Q: The target is dephospho-CoA kinase from Sphingopyxis.

Target sequence: MSQARVIVISGEVAAGKTTAAKLLRSQGFQYARISQAIRTRWDGSFGEKPPRSWYQDMGMQLHREIGQWALCQETLDLIPDPSVDFVIDGARWHEDISFFRTQFGSDMLHIHLVASADVRKMRFDAREKDVSFEEADADEVELEVKELNLNADMVFDNSTNDLSKLEEFINFVMKKV

Starting minibinder: MEKYIKLTESALQAIFSIFKKVFSSISEEEKEEFSEFFETAREAMRPLSILLFFLQRIEKKMQ

Folding the sequences together gives this model.
């Protein structure tokens, strides 16, 4: 059966979703992130990027105002050709997972990233000045993320930045396509 | 188990379809009038998504 593979990535704050996404993109996967759909509401100056607190606040506002299925649909619409392999980065809610599972069934795979709190804090503090790691990790939009690992197709520990097991999994999936 | 998973997915899709149809069919002024409908539809998505999550876990254990 030759069908597009749809990969959905979730993970706690600074667990390494960017690293996993880069690996998938190098394998030819198209890419969209739910925060890209959120960013369409940013009216800052050209070239300015929104601070993390804005993404968290706007993400929660959209969650309340339009719901995750509408936001996930906007994100899916960013994929140029959904008949070709793609990855959706930044799932945080059960509704995000249910959207893609319902739309794509057995063609959808869910990868959940974890890393130790110490490693996540170190990575976060190297990048972010807007809020503390503790504030970001405790934000309302992040509270459900840790529950998502319980039904993921792959839970990947990225505490060491060793991508070998993730590469193995992706190569296995690509052979089955 | 697959029958119940498909039924839950159909319910989620039906609720979302109705939400989109109503949202696109009314004026900006009318959207406040129907705010309870939109809130109810959005709030139904969460427990159904959680139910789907558990049904899929149960199915995996039965395999």
């Amino acid at each position: 059966m030759s069908q597009a593979r749809v990969i959905v990535i979730s993970g706690e704050v600074a667990a390494g979703k960017t690293t996993a996404a880069k690996l998938l993109r190098s394998q030819g996967f198209q890419y969209a992130r739910i925060s890209q759909a959120i960013r369409t509401r940013w009216d800052g100056s050209f070239g300015e990027k929104p601070p993390r607190s804005w993404y968290q606040d706007m993400g929660m506002q959209l969650h309340r105002e339009i719901g995750q299925w509408a936001l996930c649909q906007e994100t899916l619409d960013l994929i140029p050709d959904p008949s070709v392999d793609f990855v959706i980065d930044g799932a945080r809610w059960h509704e995000d997972i249910s959207f893609f599972r319902t739309q794509f069934g057995s063609d959808m795979l869910h990868i959940h990233l974890v890393a130790s709190a110490d490693v996540r804090k170190m990575r976060f503090d190297a990048r972010e000045k807007d809020v503390s790691f503790e504030e970001a990790d405790a934000d309302e939009v992040e509270l459900e993320v840790k529950e998502l690992n319980l039904n993921a197709d792959m839970v990947f520990d990225n505490s060491t930045n060793d991508l070998s097991k993730l590469e193995e999994f992706i190569n296995f999936v690509m052979k089955k396509v | 188990m697959e029958k119940y998973i498909k039924l839950t997915e159909s319910a989620l899709q039906a609720i979302f379809s109705i939400f989109k149809k109503v949202f696109s069919s009314i004026s900006e002024e009318e959207k406040e009038e129907f705010s309870e409908f939109f809130e109810t539809a959005r709030e139904a998505m969460r427990p159904l998504s959680i139910l789907l999550f558990f049904l899929q876990r149960i199915e995996k254990k039965m395999q």

A: All structures and binding changes discussed here are computational predictions, not observations.

Q: What happens with Phe23Tyr and Gln56Glu in the binder?

A: Predicted affinity is higher, so this variant becomes the reference on which further changes are made. Position 23, in helix 1, has no stable target contact with either side chain. Position 56, in helix 2, grazes target Arg101 and Asn151 before and after, while binder Glu9 and Gln13 lose contact with target Thr102. A negative charge near Arg101 may help, but the two changes cannot be separated.

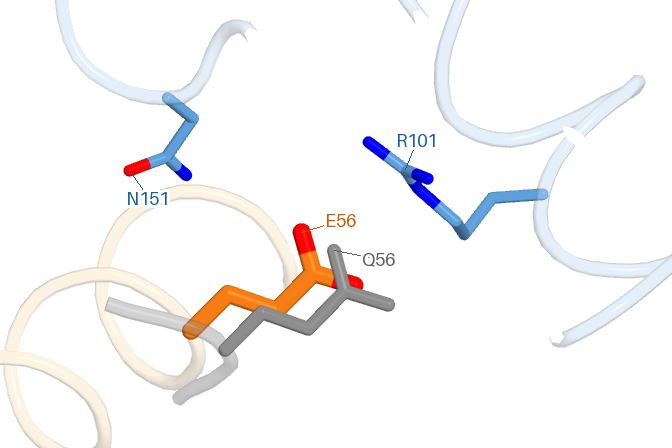
Gln56Glu beside target Arg101 and Asn151, with the old side chain gray, the new one orange and target residues blue. Here and below, any dashes link polar atoms that lie close in one sampled model; the text follows the consensus of the predictions, so the two can differ.

Q: And Phe19His, in helix 1?

A: It is superior by the score and is carried forward. Neither ring touches the target consistently, so the contacts leave the gain unexplained.

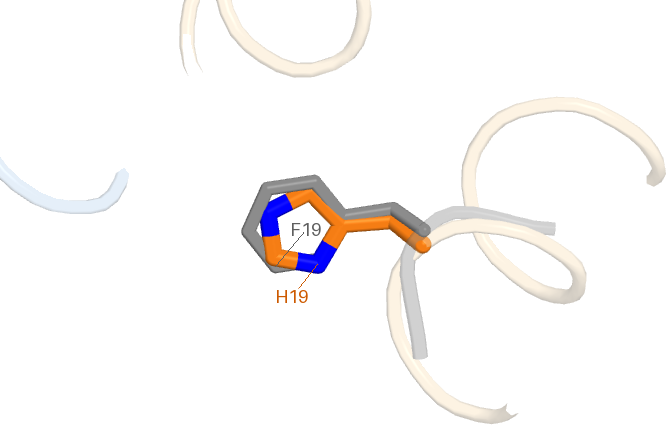
Phe19His, with no target residue near enough to draw.

Q: How do Phe16Leu and Arg46Glu fare?

A: Predicted affinity is far lower, and the reference stays. No reliable bound arrangement emerges. In the reference, binder Phe16 rests against target Trp69, Ala70 and Gln73, while binder Arg46 lies against target Trp93 and forms salt bridges with Glu95 and Glu144. Removing the ring and placing an acid among acids could both hurt.

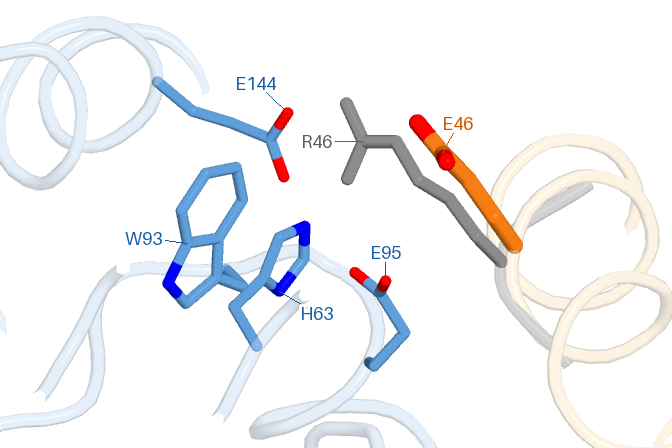
Arg46Glu laid onto the reference pose, with target His63, Trp93, Glu95 and Glu144.

Q: What about Gln13Leu with Ile50Leu?

A: The pair is inferior by the score and is dropped. Binder position 13 trades a hydrogen bond to target Gln103 for packing against Trp69 and Thr102. Position 50 meets target His94 either way. The cost may lie in the lost bond or the altered branching at 50.

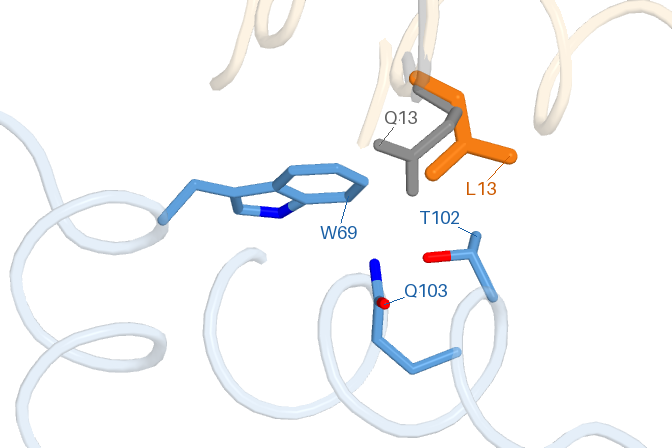
Gln13Leu with target Trp69, Thr102 and Gln103.

Q: What comes of Glu9Gln, Lys20Arg and Arg42Ala?

A: Higher predicted affinity makes this the reference. In helix 1, position 9 stays against target Thr102, and Arg20 meets target Gln73 more fully than lysine does. In helix 2, Ala42 gives up arginine's hydrogen bonds to the backbone of target Arg64 and Glu65 and its contact with Gly67, retaining only Ile66. Those bonds appear dispensable here, though no single change can take the credit.

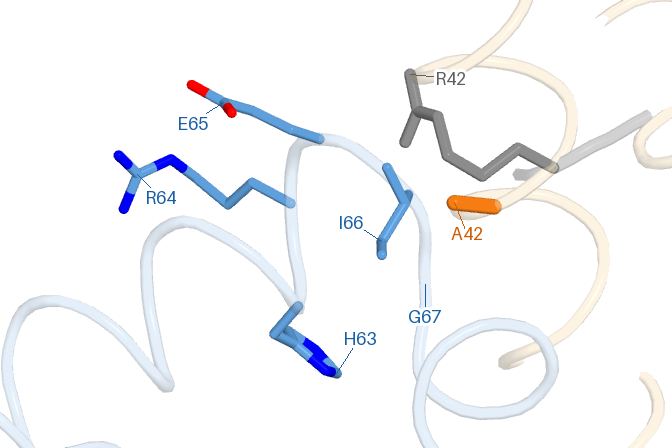
Arg42Ala beside the target stretch from His63 to Gly67.

Q: And Ala42Ile with Ile50Leu?

A: This variant is far inferior by the score and is discarded. The reference sets Ala42 against target Ile66 and Ile50 against target His94, but the variant cannot be placed with confidence. Branched isoleucine may fit poorly at 42, where small alanine and flexible arginine are both accommodated, although Ile50Leu may contribute.

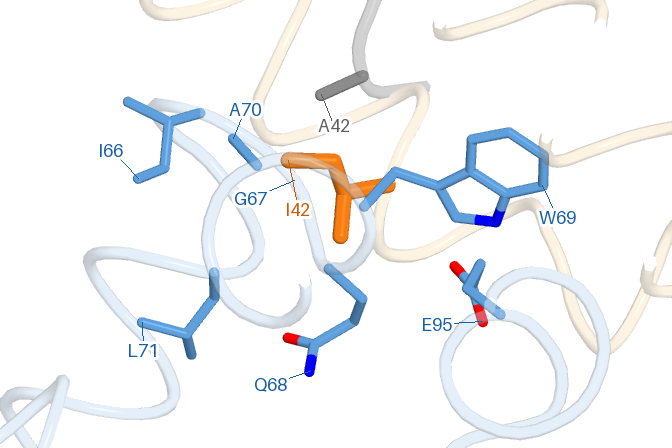
Ala42Ile laid onto the reference pose, with target residues including Ile66, Gly67, Trp69 and Glu95.

Q: What do His19Asn and Arg57Pro do?

A: They give much lower predicted affinity, so neither is kept. Binder His19 by now touches target Ile66, a contact asparagine lacks. Pro57 still meets target Asn151, but binder Phe53 shifts from target Leu150 toward Ile97 and Leu148 and loses its backbone hydrogen bond to Asn151. Proline may distort helix 2, adding to any loss at 19.

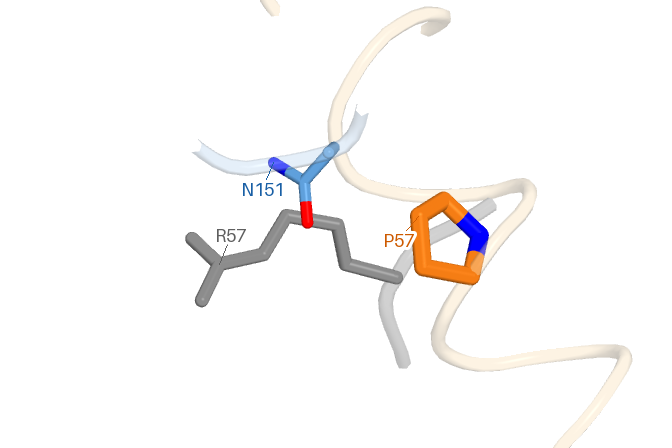
Arg57Pro near target Asn151, with the old binder laid onto the new pose.

Q: How about Ser10Glu?

A: Predicted affinity is about the same, and the reference stands. Neither side chain engages the target from this helix 1 position, which fits the neutral result.

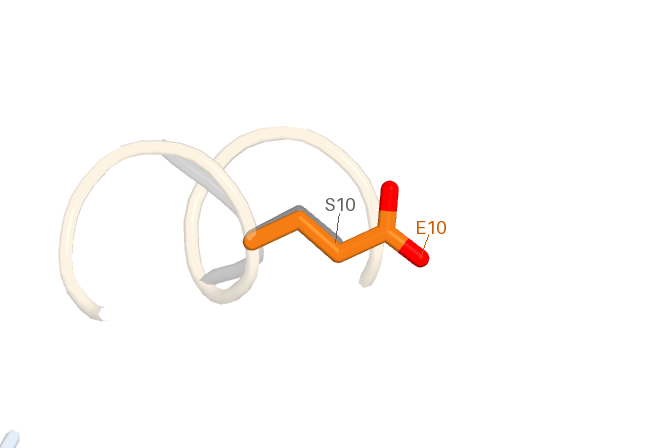
Ser10Glu, with no target residue within drawing range.

Q: And Ser10Glu together with Ala41Leu?

A: By the score this is superior, and both changes enter the reference. Neither position contacts the target steadily, before or after, but binder His19 gains contact with target Ala70. Since Ser10Glu alone is neutral, Leu41 is the likelier cause, perhaps by adjusting how the binder's helices sit together.

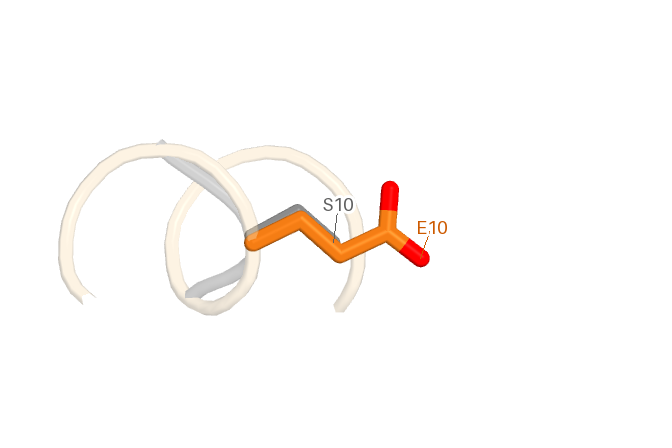
Ser10Glu in the paired variant, with no target residue close enough to show.

Q: What follows from Ile50Pro, Phe53Met and Glu56Lys?

A: Predicted affinity is far lower, and all three are set aside. The variant has no dependable pose. In the reference, Ile50 touches target His94, Phe53 covers target His94, Leu150 and Asn151, and Glu56 now forms a salt bridge with target Arg101. A proline within the helix, a lost ring and a reversed charge are all plausible causes.

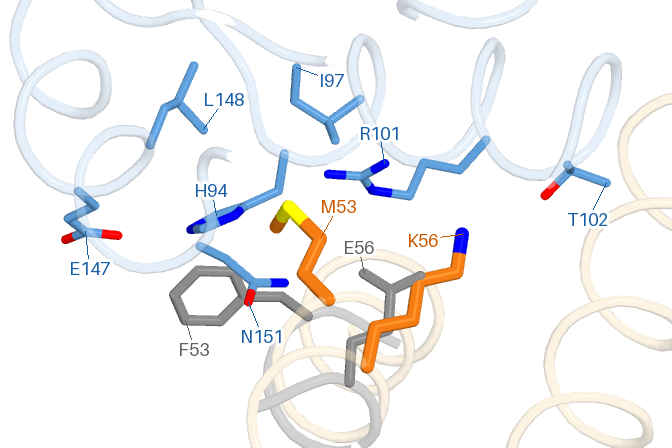
Phe53Met and Glu56Lys laid onto the reference pose, with target residues including His94, Arg101 and Asn151.

Q: What does Glu56Lys do alone?

A: It is far inferior by the score, so Glu56 stays. Again the complex is too uncertain to read. Lysine cannot replace glutamate's salt bridge with target Arg101 and probably repels that residue.

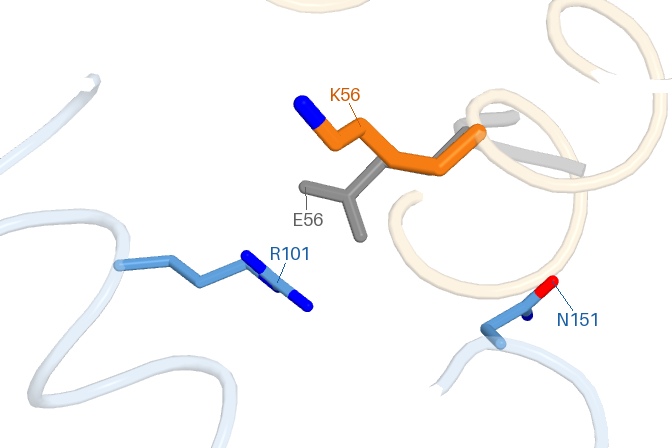
Glu56Lys with target Arg101 and Asn151.

Q: And Phe16Leu with His19Phe?

A: Much lower predicted affinity rules the pair out. Leu16 keeps target Trp69 and Ala70 but exchanges Gln73 for Phe99, while Phe19 meets target Ile66 and Ala70 as histidine does. Binder Arg20 gains a salt bridge with target Asp77, yet binder Gln13 loses its hydrogen bond, and Ser49 and Ile50 leave target His94. The smaller leucine may reseat the binder, and His19Phe also undoes an earlier gain.

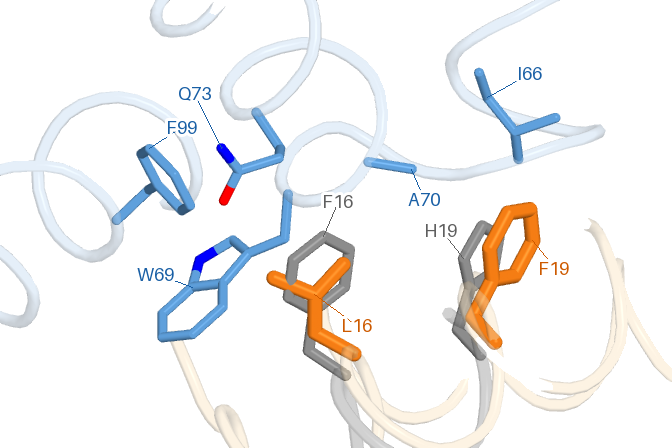
Phe16Leu and His19Phe with target Ile66, Trp69, Ala70, Gln73 and Phe99.

Q: How does Phe38Leu with Ile50Val compare?

A: It is inferior by the score and is not retained. Binder position 38 loses a faint contact with target Glu65, Val50 still reaches target His94, and binder His19 leaves target Ala70. Binder Arg57 gains a hydrogen bond to the backbone of target Leu150. Both new side chains are smaller, so looser packing may be responsible.

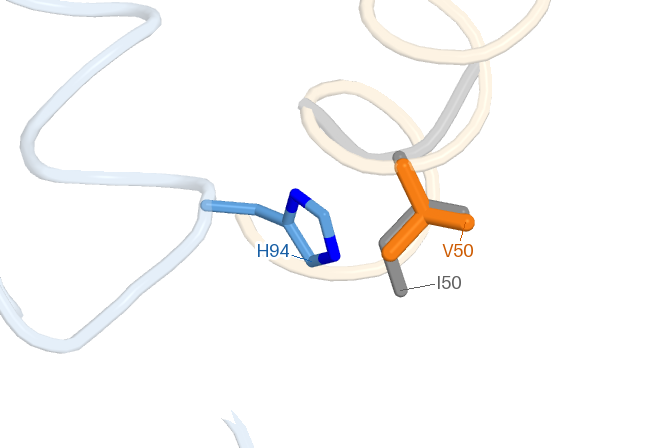
Ile50Val beside target His94.

Q: What about Glu39Ser and Arg46Tyr?

A: Predicted affinity is far lower, leaving the reference in place. Ser39 only brushes target Arg64 and Glu65, whereas glutamate lies against Glu65. Tyr46 touches target Glu95 but loses Trp93 and the salt bridges to Glu95 and Glu144. Leaving that acidic patch without a positive partner is probably the larger cost.

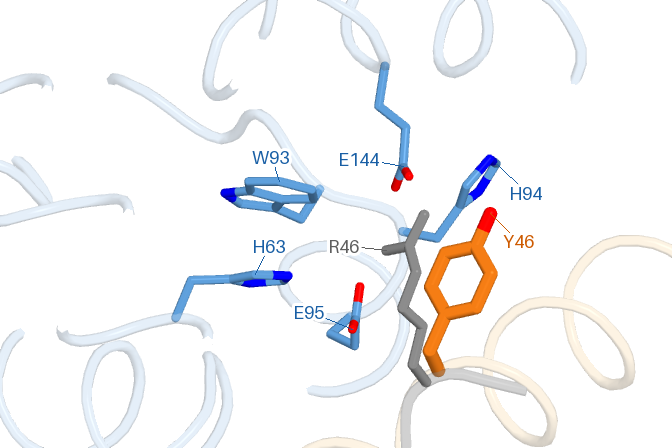
Arg46Tyr with target His63, Trp93, His94, Glu95 and Glu144.

Q: And Leu12Met with Phe16Leu?

A: The score rates it far inferior, and it is dropped. Position 12 stays on target Trp69, and Leu16 again swaps target Gln73 for Phe99. Helix 1 gains contacts, but in helix 2, Ile50, Leu52 and Glu56 lose their links to target His94, Ser98 and Arg101, respectively. Every variant with Leu16 fares badly, suggesting that the ring matters, though that change never appears alone.

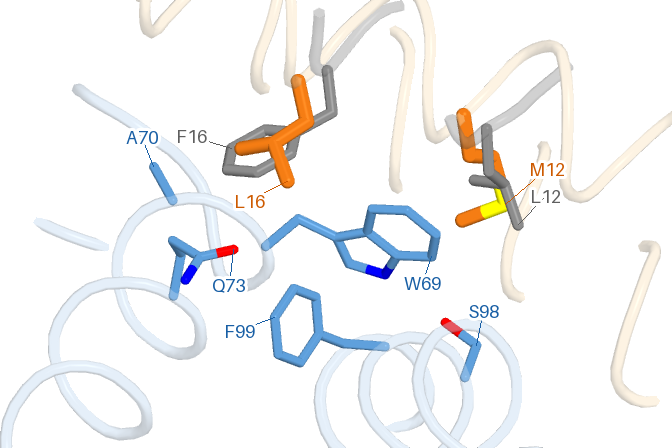
Phe16Leu and Leu12Met with target Trp69, Ala70, Gln73, Ser98 and Phe99.

Q: How do Arg46Glu and Ile50Tyr turn out?

A: Predicted affinity is lower, so neither goes forward. Glu46 puts a negative charge near target Glu95 and Glu144, where arginine forms salt bridges, making repulsion a likely cause. Tyr50 keeps the contact with target His94, but binder Glu56 loses its bridge to target Arg101.

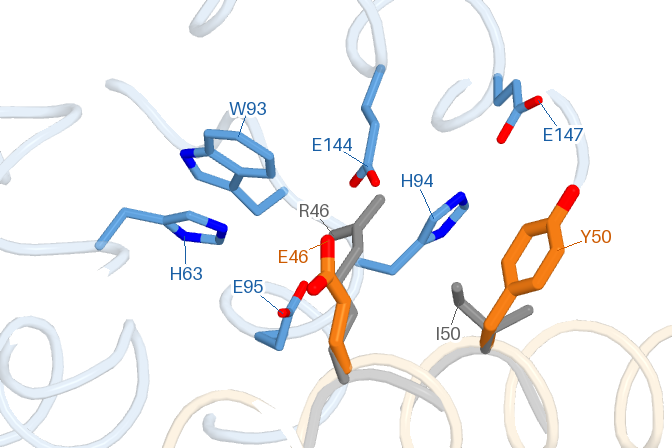
Arg46Glu and Ile50Tyr with target residues including Trp93, His94, Glu95 and Glu144.

Q: What happens with Phe53Asn and Glu56Tyr?

A: The variant is inferior by the score, and the reference holds. Asn53 hydrogen-bonds to the backbone of target His94 and Ser98 but gives up Leu150 and Asn151. Tyr56 replaces the salt bridge to target Arg101 with packing and a bond to its backbone. Helix 1 contacts shift too. The new hydrogen bonds apparently do not repay the lost ring and charge.

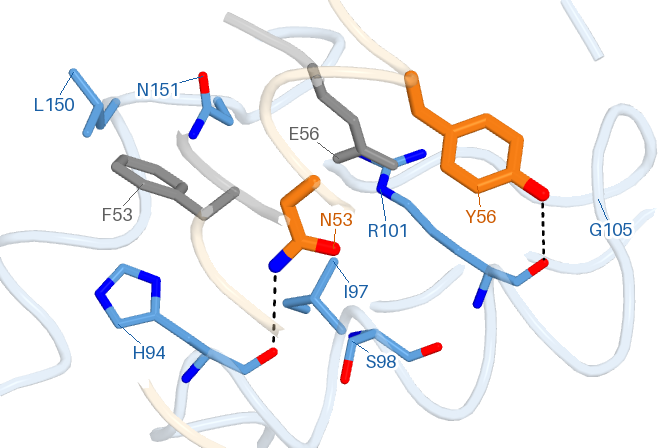
Phe53Asn and Glu56Tyr with target residues including His94, Ser98, Arg101, Leu150 and Asn151.

Q: And Arg20Lys?

A: Predicted affinity is essentially unchanged, and Arg20 remains. Arginine only skims target Gln73 in this reference and lysine makes no lasting contact, so there seems little to lose.

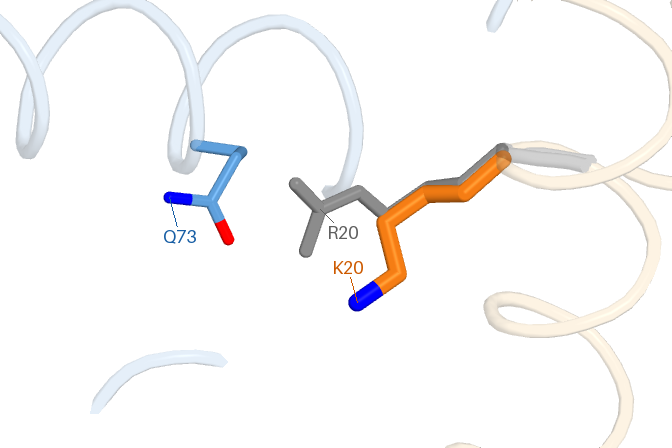
Arg20Lys near target Gln73.

Q: Which design is best overall?

A: The current reference, whose predicted affinity is far higher than the starting design's and whose interface is modelled with confidence. It carries Glu9Gln, Ser10Glu, Phe19His, Lys20Arg, Phe23Tyr, Ala41Leu, Arg42Ala and Gln56Glu.

Final sequence: MEKYIKLTQEALQAIFSIHRKVYSSISEEEKEEFSEFFETLAEAMRPLSILLFFLERIEKKMQ

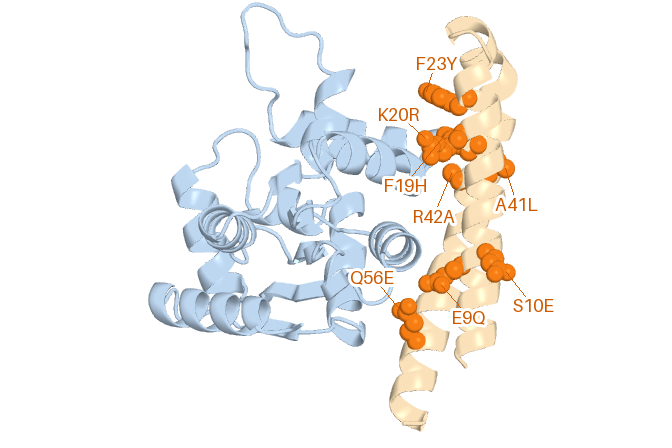
The final complex, with the target pale blue, the binder pale orange and side chains that differ from the start as orange spheres.

Q: What does this target want from a binder?

A: The predictions favor complementary charges on binder helix 2: glutamate at 56 facing target Arg101, and arginine at 46 facing target Glu95 and Glu144. They also favor phenylalanine at 16, against target Trp69, Ala70 and Gln73, and at 53, against target His94, Leu150 and Asn151. Of these positions, only 56 is changed in isolation.

Around them, the best model places binder Leu12 and Met45 on target Trp69 and binder Ile50 on target His94, with hydrogen bonds from binder Gln13 and Ser49 to target Gln103 and Ser98. Histidine is preferred to phenylalanine at 19, alanine suffices at 42, and leucine at 41 seems to help indirectly.

The predictions argue against reversing the charge at 56 or 46 and, on the evidence of combined changes, against leucine at 16, isoleucine at 42 and proline within helix 2.